Designing a minibinder against a Rhodothermales HsdR domain protein

The target is a type I restriction enzyme HsdR N-terminal domain-containing protein from Rhodothermales: MQALALPAINAKMTERDEALHIHDPVRQKYVRCTPEEWVRQHWIHFLRNARNVPLGLITVEQAFTWQERIHRADLVVHTRSGNPLVLLECKAPSVPLTQDVFDQTSRYNQVLQAPFWVASNGHLHYVCRVDPGAGKAEFLDELPTYDELCAKASST

The starting design is an 88-residue minibinder: MLLASFSAFYEFAERRARRRARRRGRRGAAELDIKALFLMWSQLLSRPELSEEQIEEIVDRFLEVIEENGTITYEEIERIVEEYLREQ

Modelled complex:
Amino acid sequence: MQALALPAINAKMTERDEALHIHDPVRQKYVRCTPEEWVRQHWIHFLRNARNVPLGLITVEQAFTWQERIHRADLVVHTRSGNPLVLLECKAPSVPLTQDVFDQTSRYNQVLQAPFWVASNGHLHYVCRVDPGAGKAEFLDELPTYDELCAKASST
Amino acid sequence: MLLASFSAFYEFAERRARRRARRRGRRGAAELDIKALFLMWSQLLSRPELSEEQIEEIVDRFLEVIEENGTITYEEIERIVEEYLREQ
């Protein structure tokens, strides 16, 4: 599997029907390991192992309604109170991060209202702190730890 | 409208930058930093009182700073909007 600009993972892998599958600890099952899923699983392991995010506070493909249609956010990290804290959008490594991913992330965050978002293709990562009511946005060099994220969200 | 999506804003700003570069006798505008464009868009979105004409005028001021300095900071973006509004 392709090396990414994220810490290497020690993920459980199996082959089924001539396709590689990767264990997803959030959904507690093996899923097909597509290039995008490879990026997503790296982020899940990174959040848990390097940023101390509790696994039970991560959701995958979280459903929400926007303009009377159902959409699914790729990954959402929640506070212990259940509020969205970080919205993450993962793309396959071959997909460039253009204005379209900023559009998608911004549209989803109009509903989710997470104070942080991440867009990543596994090689390039945009990490942004947002406060839409104050017209503030700030790009960060890296995603802070879970406790730091919670502290920053509370200090608005 | 200009702020309906980040893509709409990005395309407008890019076209505006190209037009300004041609007036100055340059071929091709400098590529605009996507992070700076997002900061501009976010700031303008927080001001629903701005008309499209006002947004266009503010964007010209942003581009002037980029043309002179090669980049624009969040503080400069905020200052430009505040100064524009005081002039209104």

The target site includes a helix bearing Gln99, Phe102, Asp103 and Ser106, a largely hydrophobic sheet surface formed by Trp117, Tyr126, Cys128, Val130, Ala137 and Phe139, and the stretch from Pro132 to Lys136. The binder's first helix meets the target helix through Phe6, Ser7 and Tyr10, while its second presents Ile34, Lys35, Phe38, Leu39 and Trp41 to the helix and sheet.

All structures and outcomes here are computed predictions, untested by experiment. Each trial mutates the best binder so far, called the parent, and is compared with it.

Trial 1. Q: What does Ile34Pro do? A: Predicted affinity decreases sharply. Ile34 rests against target Thr98, Gln99 and Phe102, but the mutant cannot be placed reliably. Proline lacks the backbone hydrogen-bond donor a helix needs, so it probably distorts the second helix.

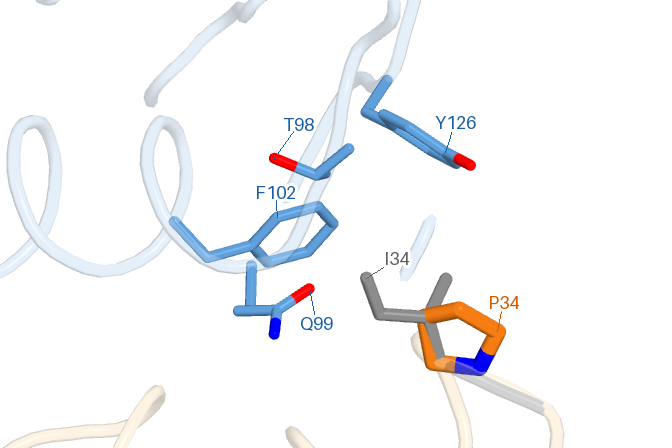
Ile34Pro overlaid on the parent's pose near Thr98, Gln99 and Phe102, with the old side chain gray, the new one orange and target residues blue. Each close-up shows one of several predicted models, with close polar atoms joined by dashes; the description keeps to bonds found in a majority of the models.

Trial 2. Q: What about Gln43Phe, further along that helix? A: Predicted affinity increases, making this the parent. Gln43 only grazes target Ala134 and Gly135, whereas Phe43 forms a backbone-to-backbone hydrogen bond with Gly135. The ring takes no part in that bond, so it may help indirectly by shifting the helix.

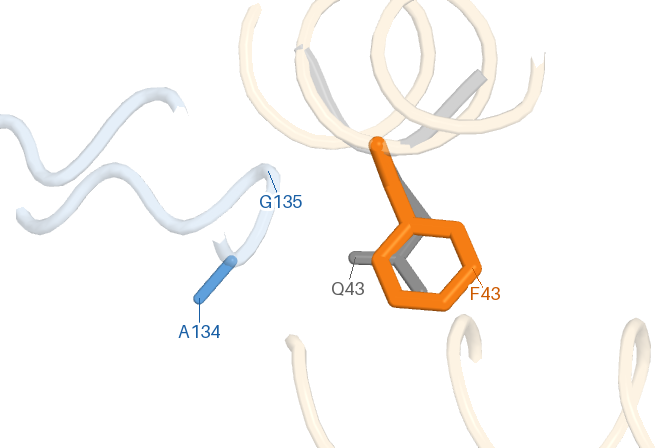
Gln43Phe beside target Ala134 and Gly135.

Trial 3. Q: How does Tyr10Trp + Lys35Val + Phe43Leu fare? A: There is a large decrease in predicted affinity. In the parent, Tyr10 touches target Gln99, Lys35 lies against Tyr126 and Phe139, and Phe43 bonds to Gly135. The mutant's pose is uncertain, and no single mutation can be blamed.

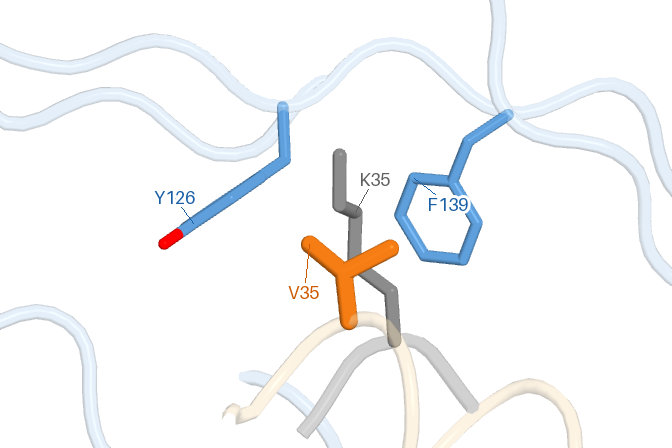
Lys35Val beside target Tyr126 and Phe139.

Trial 4. Q: What follows from Phe6Thr? A: Predicted affinity decreases steeply. Phe6 packs against target Gln99 and Phe102, with a backbone hydrogen bond to Asp103. The mutant has no dependable pose; small, polar threonine probably covers Phe102 poorly.

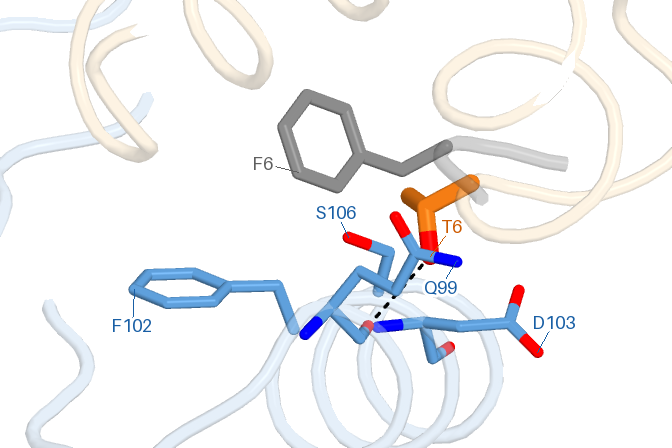
Phe6Thr near target Gln99, Phe102 and Asp103.

Trial 5. Q: And Ser7Gln, next door? A: Predicted affinity decreases greatly. Ser7 hydrogen-bonds to target Asp103 through both side chain and backbone. Glutamine may be too long for this spot, though its placement is too uncertain to tell.

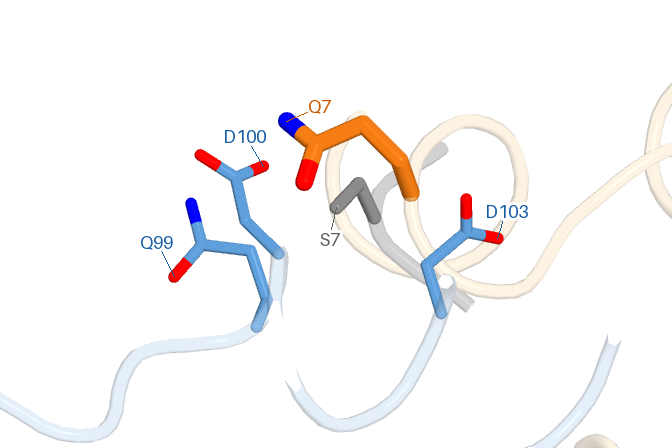
Ser7Gln near target Gln99, Asp100 and Asp103.

Trial 6. Q: What does Ser42Met do in the second helix? A: It increases predicted affinity and is carried forward. Ser42 hardly reaches target Gly135 and Ala137, while Met42 packs against Val130 and Pro132. The long, flexible side chain apparently covers hydrophobic surface beyond serine's reach.

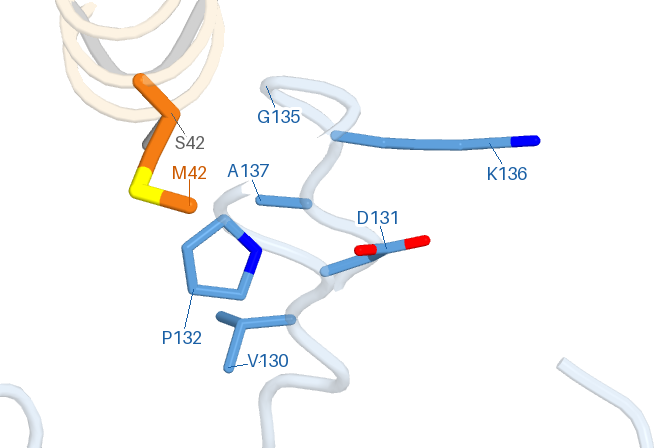
Ser42Met near target Val130, Pro132 and Ala137.

Trial 7. Q: How does Phe38Leu compare? A: Predicted affinity decreases sharply. Phe38 sits among target Phe102, Trp117, Cys128, Ala137 and Phe139. Leucine loses Cys128 and Ala137, and the binder also loses Met42's contact with Pro132 and Phe43's bond to Gly135. This aromatic pocket seems to need the larger ring.

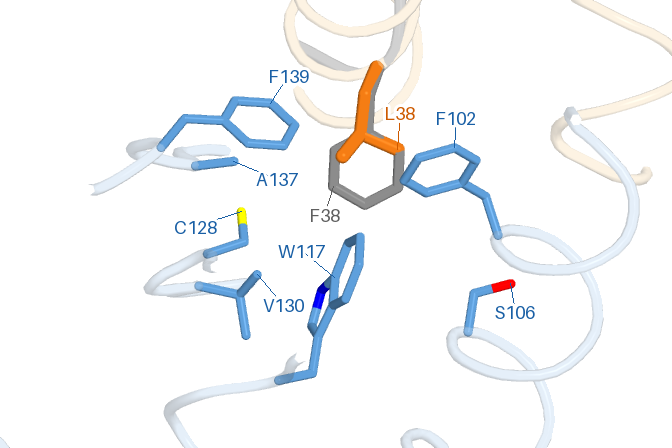
Phe38Leu among target Phe102, Trp117, Cys128 and Phe139.

Trial 8. Q: What comes of Phe6Tyr + Glu11Tyr + Ile34Val? A: Predicted affinity decreases. Tyr6 adds packing on target Asp103, Tyr11 hydrogen-bonds to Gln99 where glutamate had no steady partner, and Phe38 reaches Val130. Val34, however, loses target Thr98 and Tyr126. That loss may outweigh the gains, but the mutations are not tested separately.

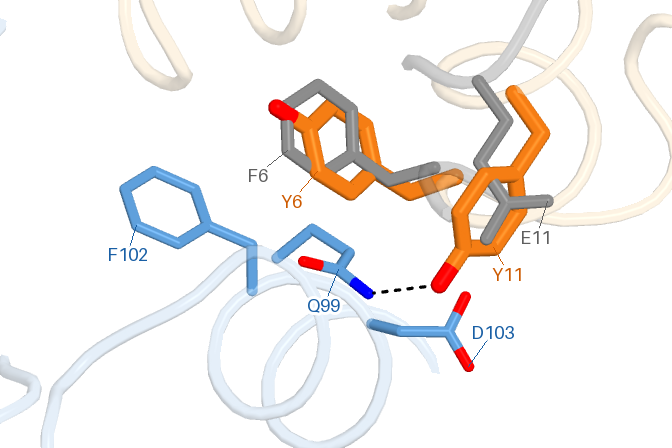
Phe6Tyr + Glu11Tyr near target Gln99, Phe102 and Asp103.

Trial 9. Q: What about Ser7Val + Leu39Ile + Phe43Tyr? A: Predicted affinity increases, and all three enter the parent. Val7 trades hydrogen bonds to target Asp103 for packing against Gln99, Asp100 and Asp103. Ile39 retains Ala137 and Phe139, Tyr43 keeps the Gly135 bond, and Phe38 gains Ser106. Closer packing may explain the gain, which belongs to the combination.

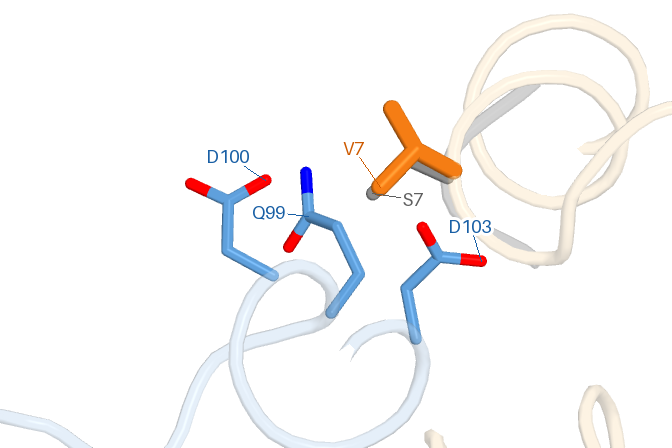
Ser7Val beside target Gln99, Asp100 and Asp103.

Trial 10. Q: How does Tyr10Gln + Ile34His + Met42Trp fare? A: The decrease in predicted affinity is large, with no reliable pose. The replaced residues cover target Gln99, Phe102, Val130 and their neighbours. Histidine's polarity, tryptophan's bulk or the missing tyrosine ring could each contribute.

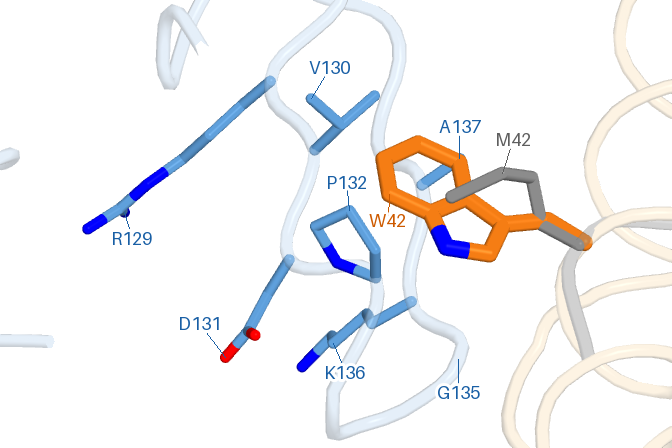
Met42Trp overlaid on the parent's pose near target Val130 and Pro132.

Trial 11. Q: What does Phe38Leu do in the current parent? A: Again, predicted affinity decreases sharply. Leucine keeps target Phe102, Trp117 and Phe139 but gives up Ser106, Cys128 and Ala137, suggesting an underfilled pocket. A new hydrogen bond from binder Tyr74 to the target's Ala134 backbone does not compensate.

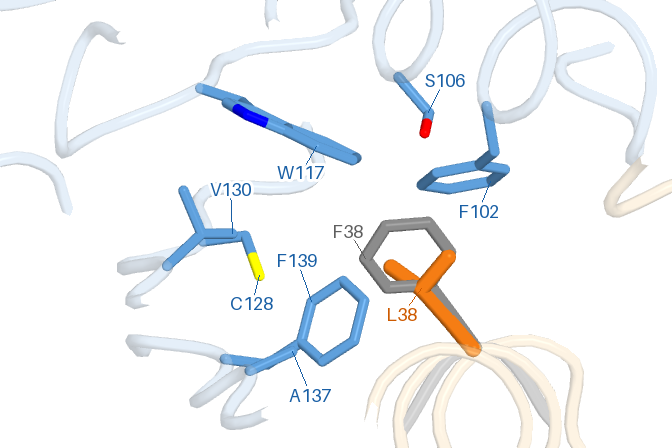
Phe38Leu among target Phe102, Ser106, Cys128 and Ala137.

Trial 12. Q: And Phe6Val? A: Predicted affinity decreases. Valine keeps the same target partners, Gln99, Phe102 and Asp103, but Phe38 loses Ser106, and Val7 exchanges packing on Asp103 for a backbone hydrogen bond. Together with the threonine result, this suggests that size matters at position 6.

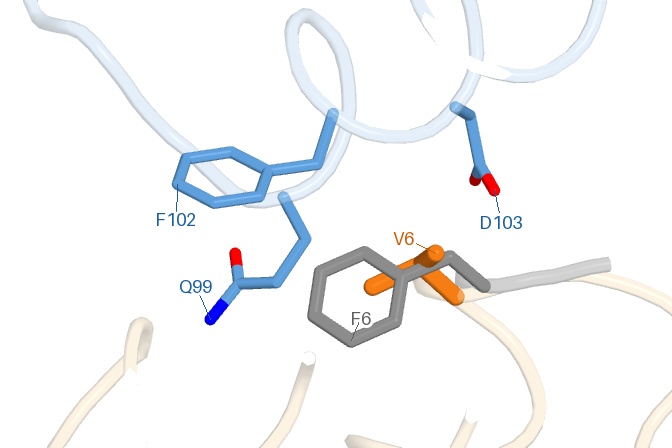
Phe6Val beside target Gln99, Phe102 and Asp103.

Trial 13. Q: What follows from Ile34Val + Lys35Glu + Phe38Leu? A: Predicted affinity decreases greatly, and the pose becomes uncertain. The mutations shrink two side chains touching target Phe102 and reverse a charge beside Tyr126 and Phe139. Phe38Leu is costly even alone, so the others' share is unknown.

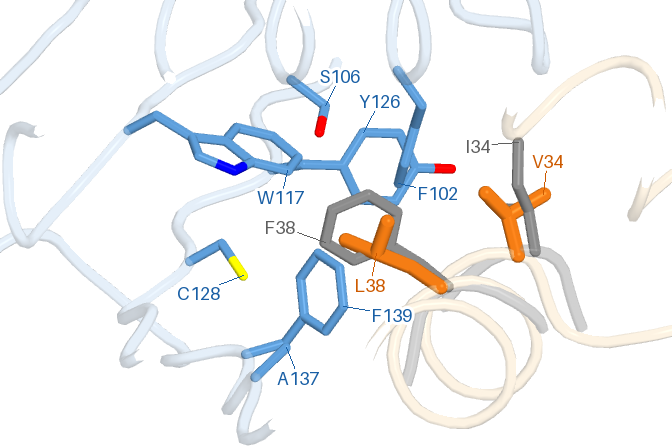
Phe38Leu + Ile34Val overlaid on the parent's pose near target Phe102, Tyr126 and Phe139.

Trial 14. Q: How about Ile34Gly + Met42Asn + Tyr43Phe? A: Predicted affinity decreases steeply, leaving no trustworthy pose. Glycine removes a side chain touching target Phe102 and Tyr126, and polar asparagine replaces one covering Val130, Pro132 and Ala137. These seem likelier causes than Phe43, which earlier parents carry.

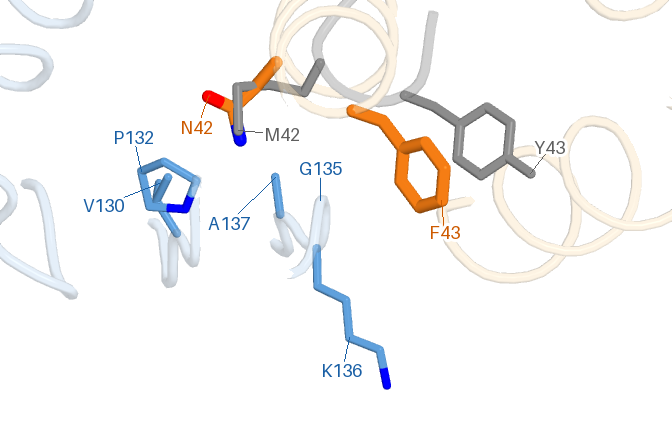
Met42Asn + Tyr43Phe near target Val130, Pro132 and Gly135.

Trial 15. Q: What does Tyr74Phe do in the fourth helix? A: Predicted affinity is essentially unchanged, and the parent keeps tyrosine. Either ring lies against target Lys136, so the hydroxyl seems dispensable. Binder Met42 loses its contact with Pro132 at no evident cost.

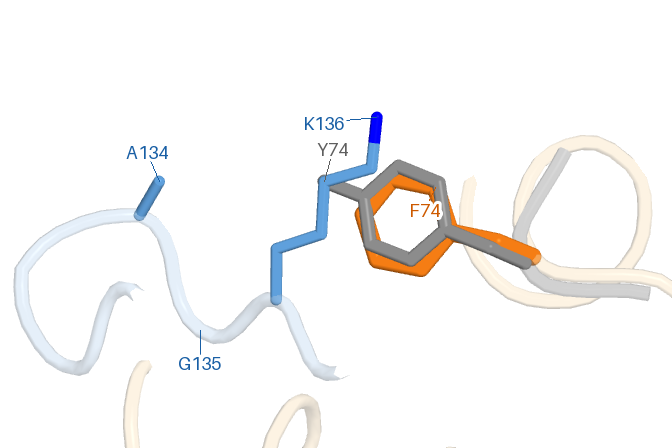
Tyr74Phe beside target Ala134, Gly135 and Lys136.

Trial 16. Q: What comes of Phe6Tyr + Val7Ile + Phe38Gln? A: Predicted affinity decreases sharply, and the binder cannot be confidently placed. Burying polar glutamine among target Phe102, Trp117 and Phe139 is a plausible cause, though the two enlarged side chains near Asp103 may also matter.

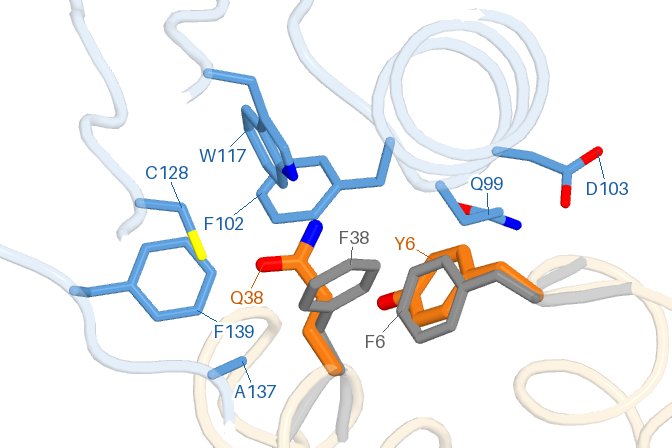
Phe38Gln + Phe6Tyr overlaid on the parent's pose near target Phe102, Asp103 and Trp117.

Trial 17. Q: How does Met42Arg + Ser46Ala + Tyr74Trp compare? A: Predicted affinity decreases. Arg42 hydrogen-bonds to the target backbone at Asp131 and Gly135 but loses Pro132. Trp74 adds contact with Gly135, position 46 stays marginal, and Tyr43 loses its Gly135 bond. The new bonds may not repay that loss and the cost of a charge beside Val130.

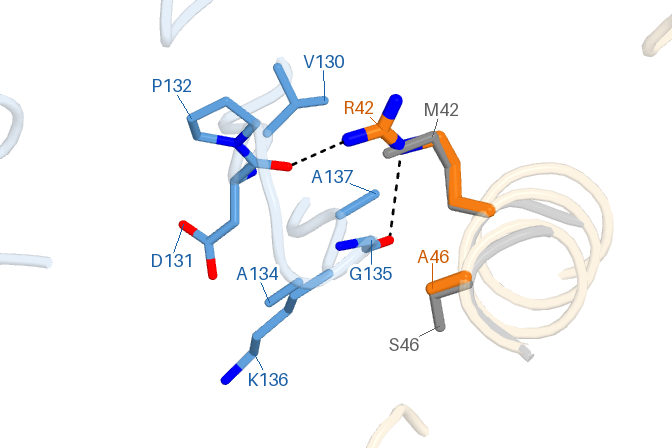
Met42Arg + Ser46Ala near target Val130, Asp131 and Gly135.

Trial 18. Q: What about Phe6Gln + Val7His + Ile34Phe? A: Predicted affinity decreases greatly. Gln6 shifts from target Gln99 to Asp100 and bonds to the Phe102 backbone, while His7 merely brushes Asp100. Phe34 trades Thr98 and Phe102 for Val101, Phe38 loses Ser106, and Tyr74 bonds to the Ala134 backbone. Lost packing probably outweighs the added bonds.

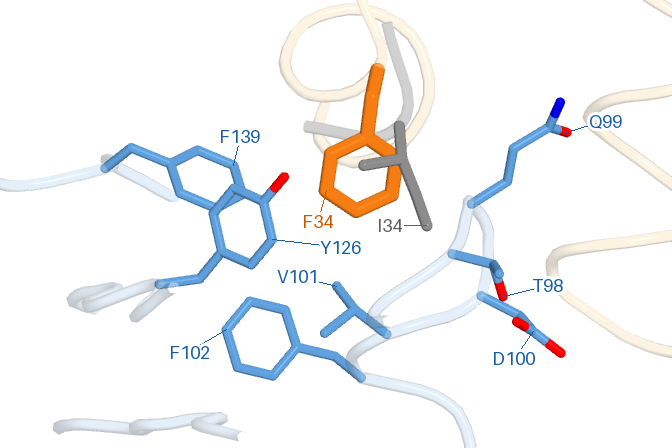
Ile34Phe near target Gln99, Val101, Phe102 and Tyr126.

The best design comes from trial 9 and carries Ser7Val + Leu39Ile + Ser42Met + Gln43Tyr, with a confidently modelled interface and a large increase in predicted affinity over the start: MLLASFVAFYEFAERRARRRARRRGRRGAAELDIKALFIMWMYLLSRPELSEEQIEEIVDRFLEVIEENGTITYEEIERIVEEYLREQ

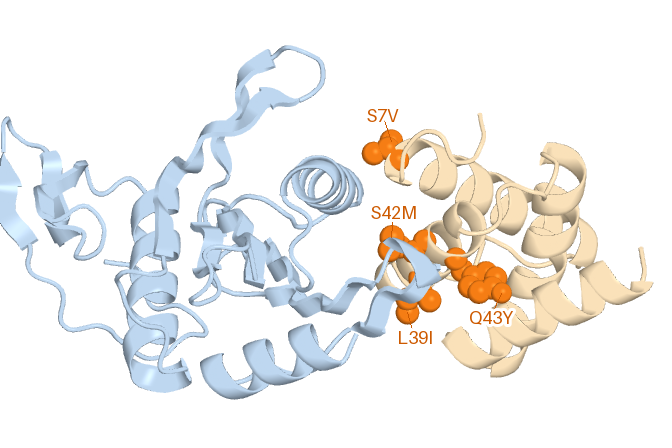
The final complex, with the target pale blue, the binder pale orange and the mutated side chains as orange spheres.

What does this target want? The predictions favor hydrophobic packing around its Phe102 and across the neighbouring sheet. On the binder, that means phenylalanine at 38 to fill the aromatic pocket, phenylalanine at 6 against the target helix, and methionine at 42 to reach target Val130. Isoleucine at 34 bridges helix and sheet, though only proline is tested there alone. An aromatic residue at 43 accompanies a backbone bond to target Gly135. Val7 and Ile39 are favored as part of a combination, while Tyr10, Lys35, Trp41 and a ring at 74 complete the interface.

The predictions argue against smaller side chains at 6 or 38, proline at 34 and glutamine at 7. Extra hydrogen bonds are no guarantee either: variants that gain them while giving up packing elsewhere have lower predicted affinity.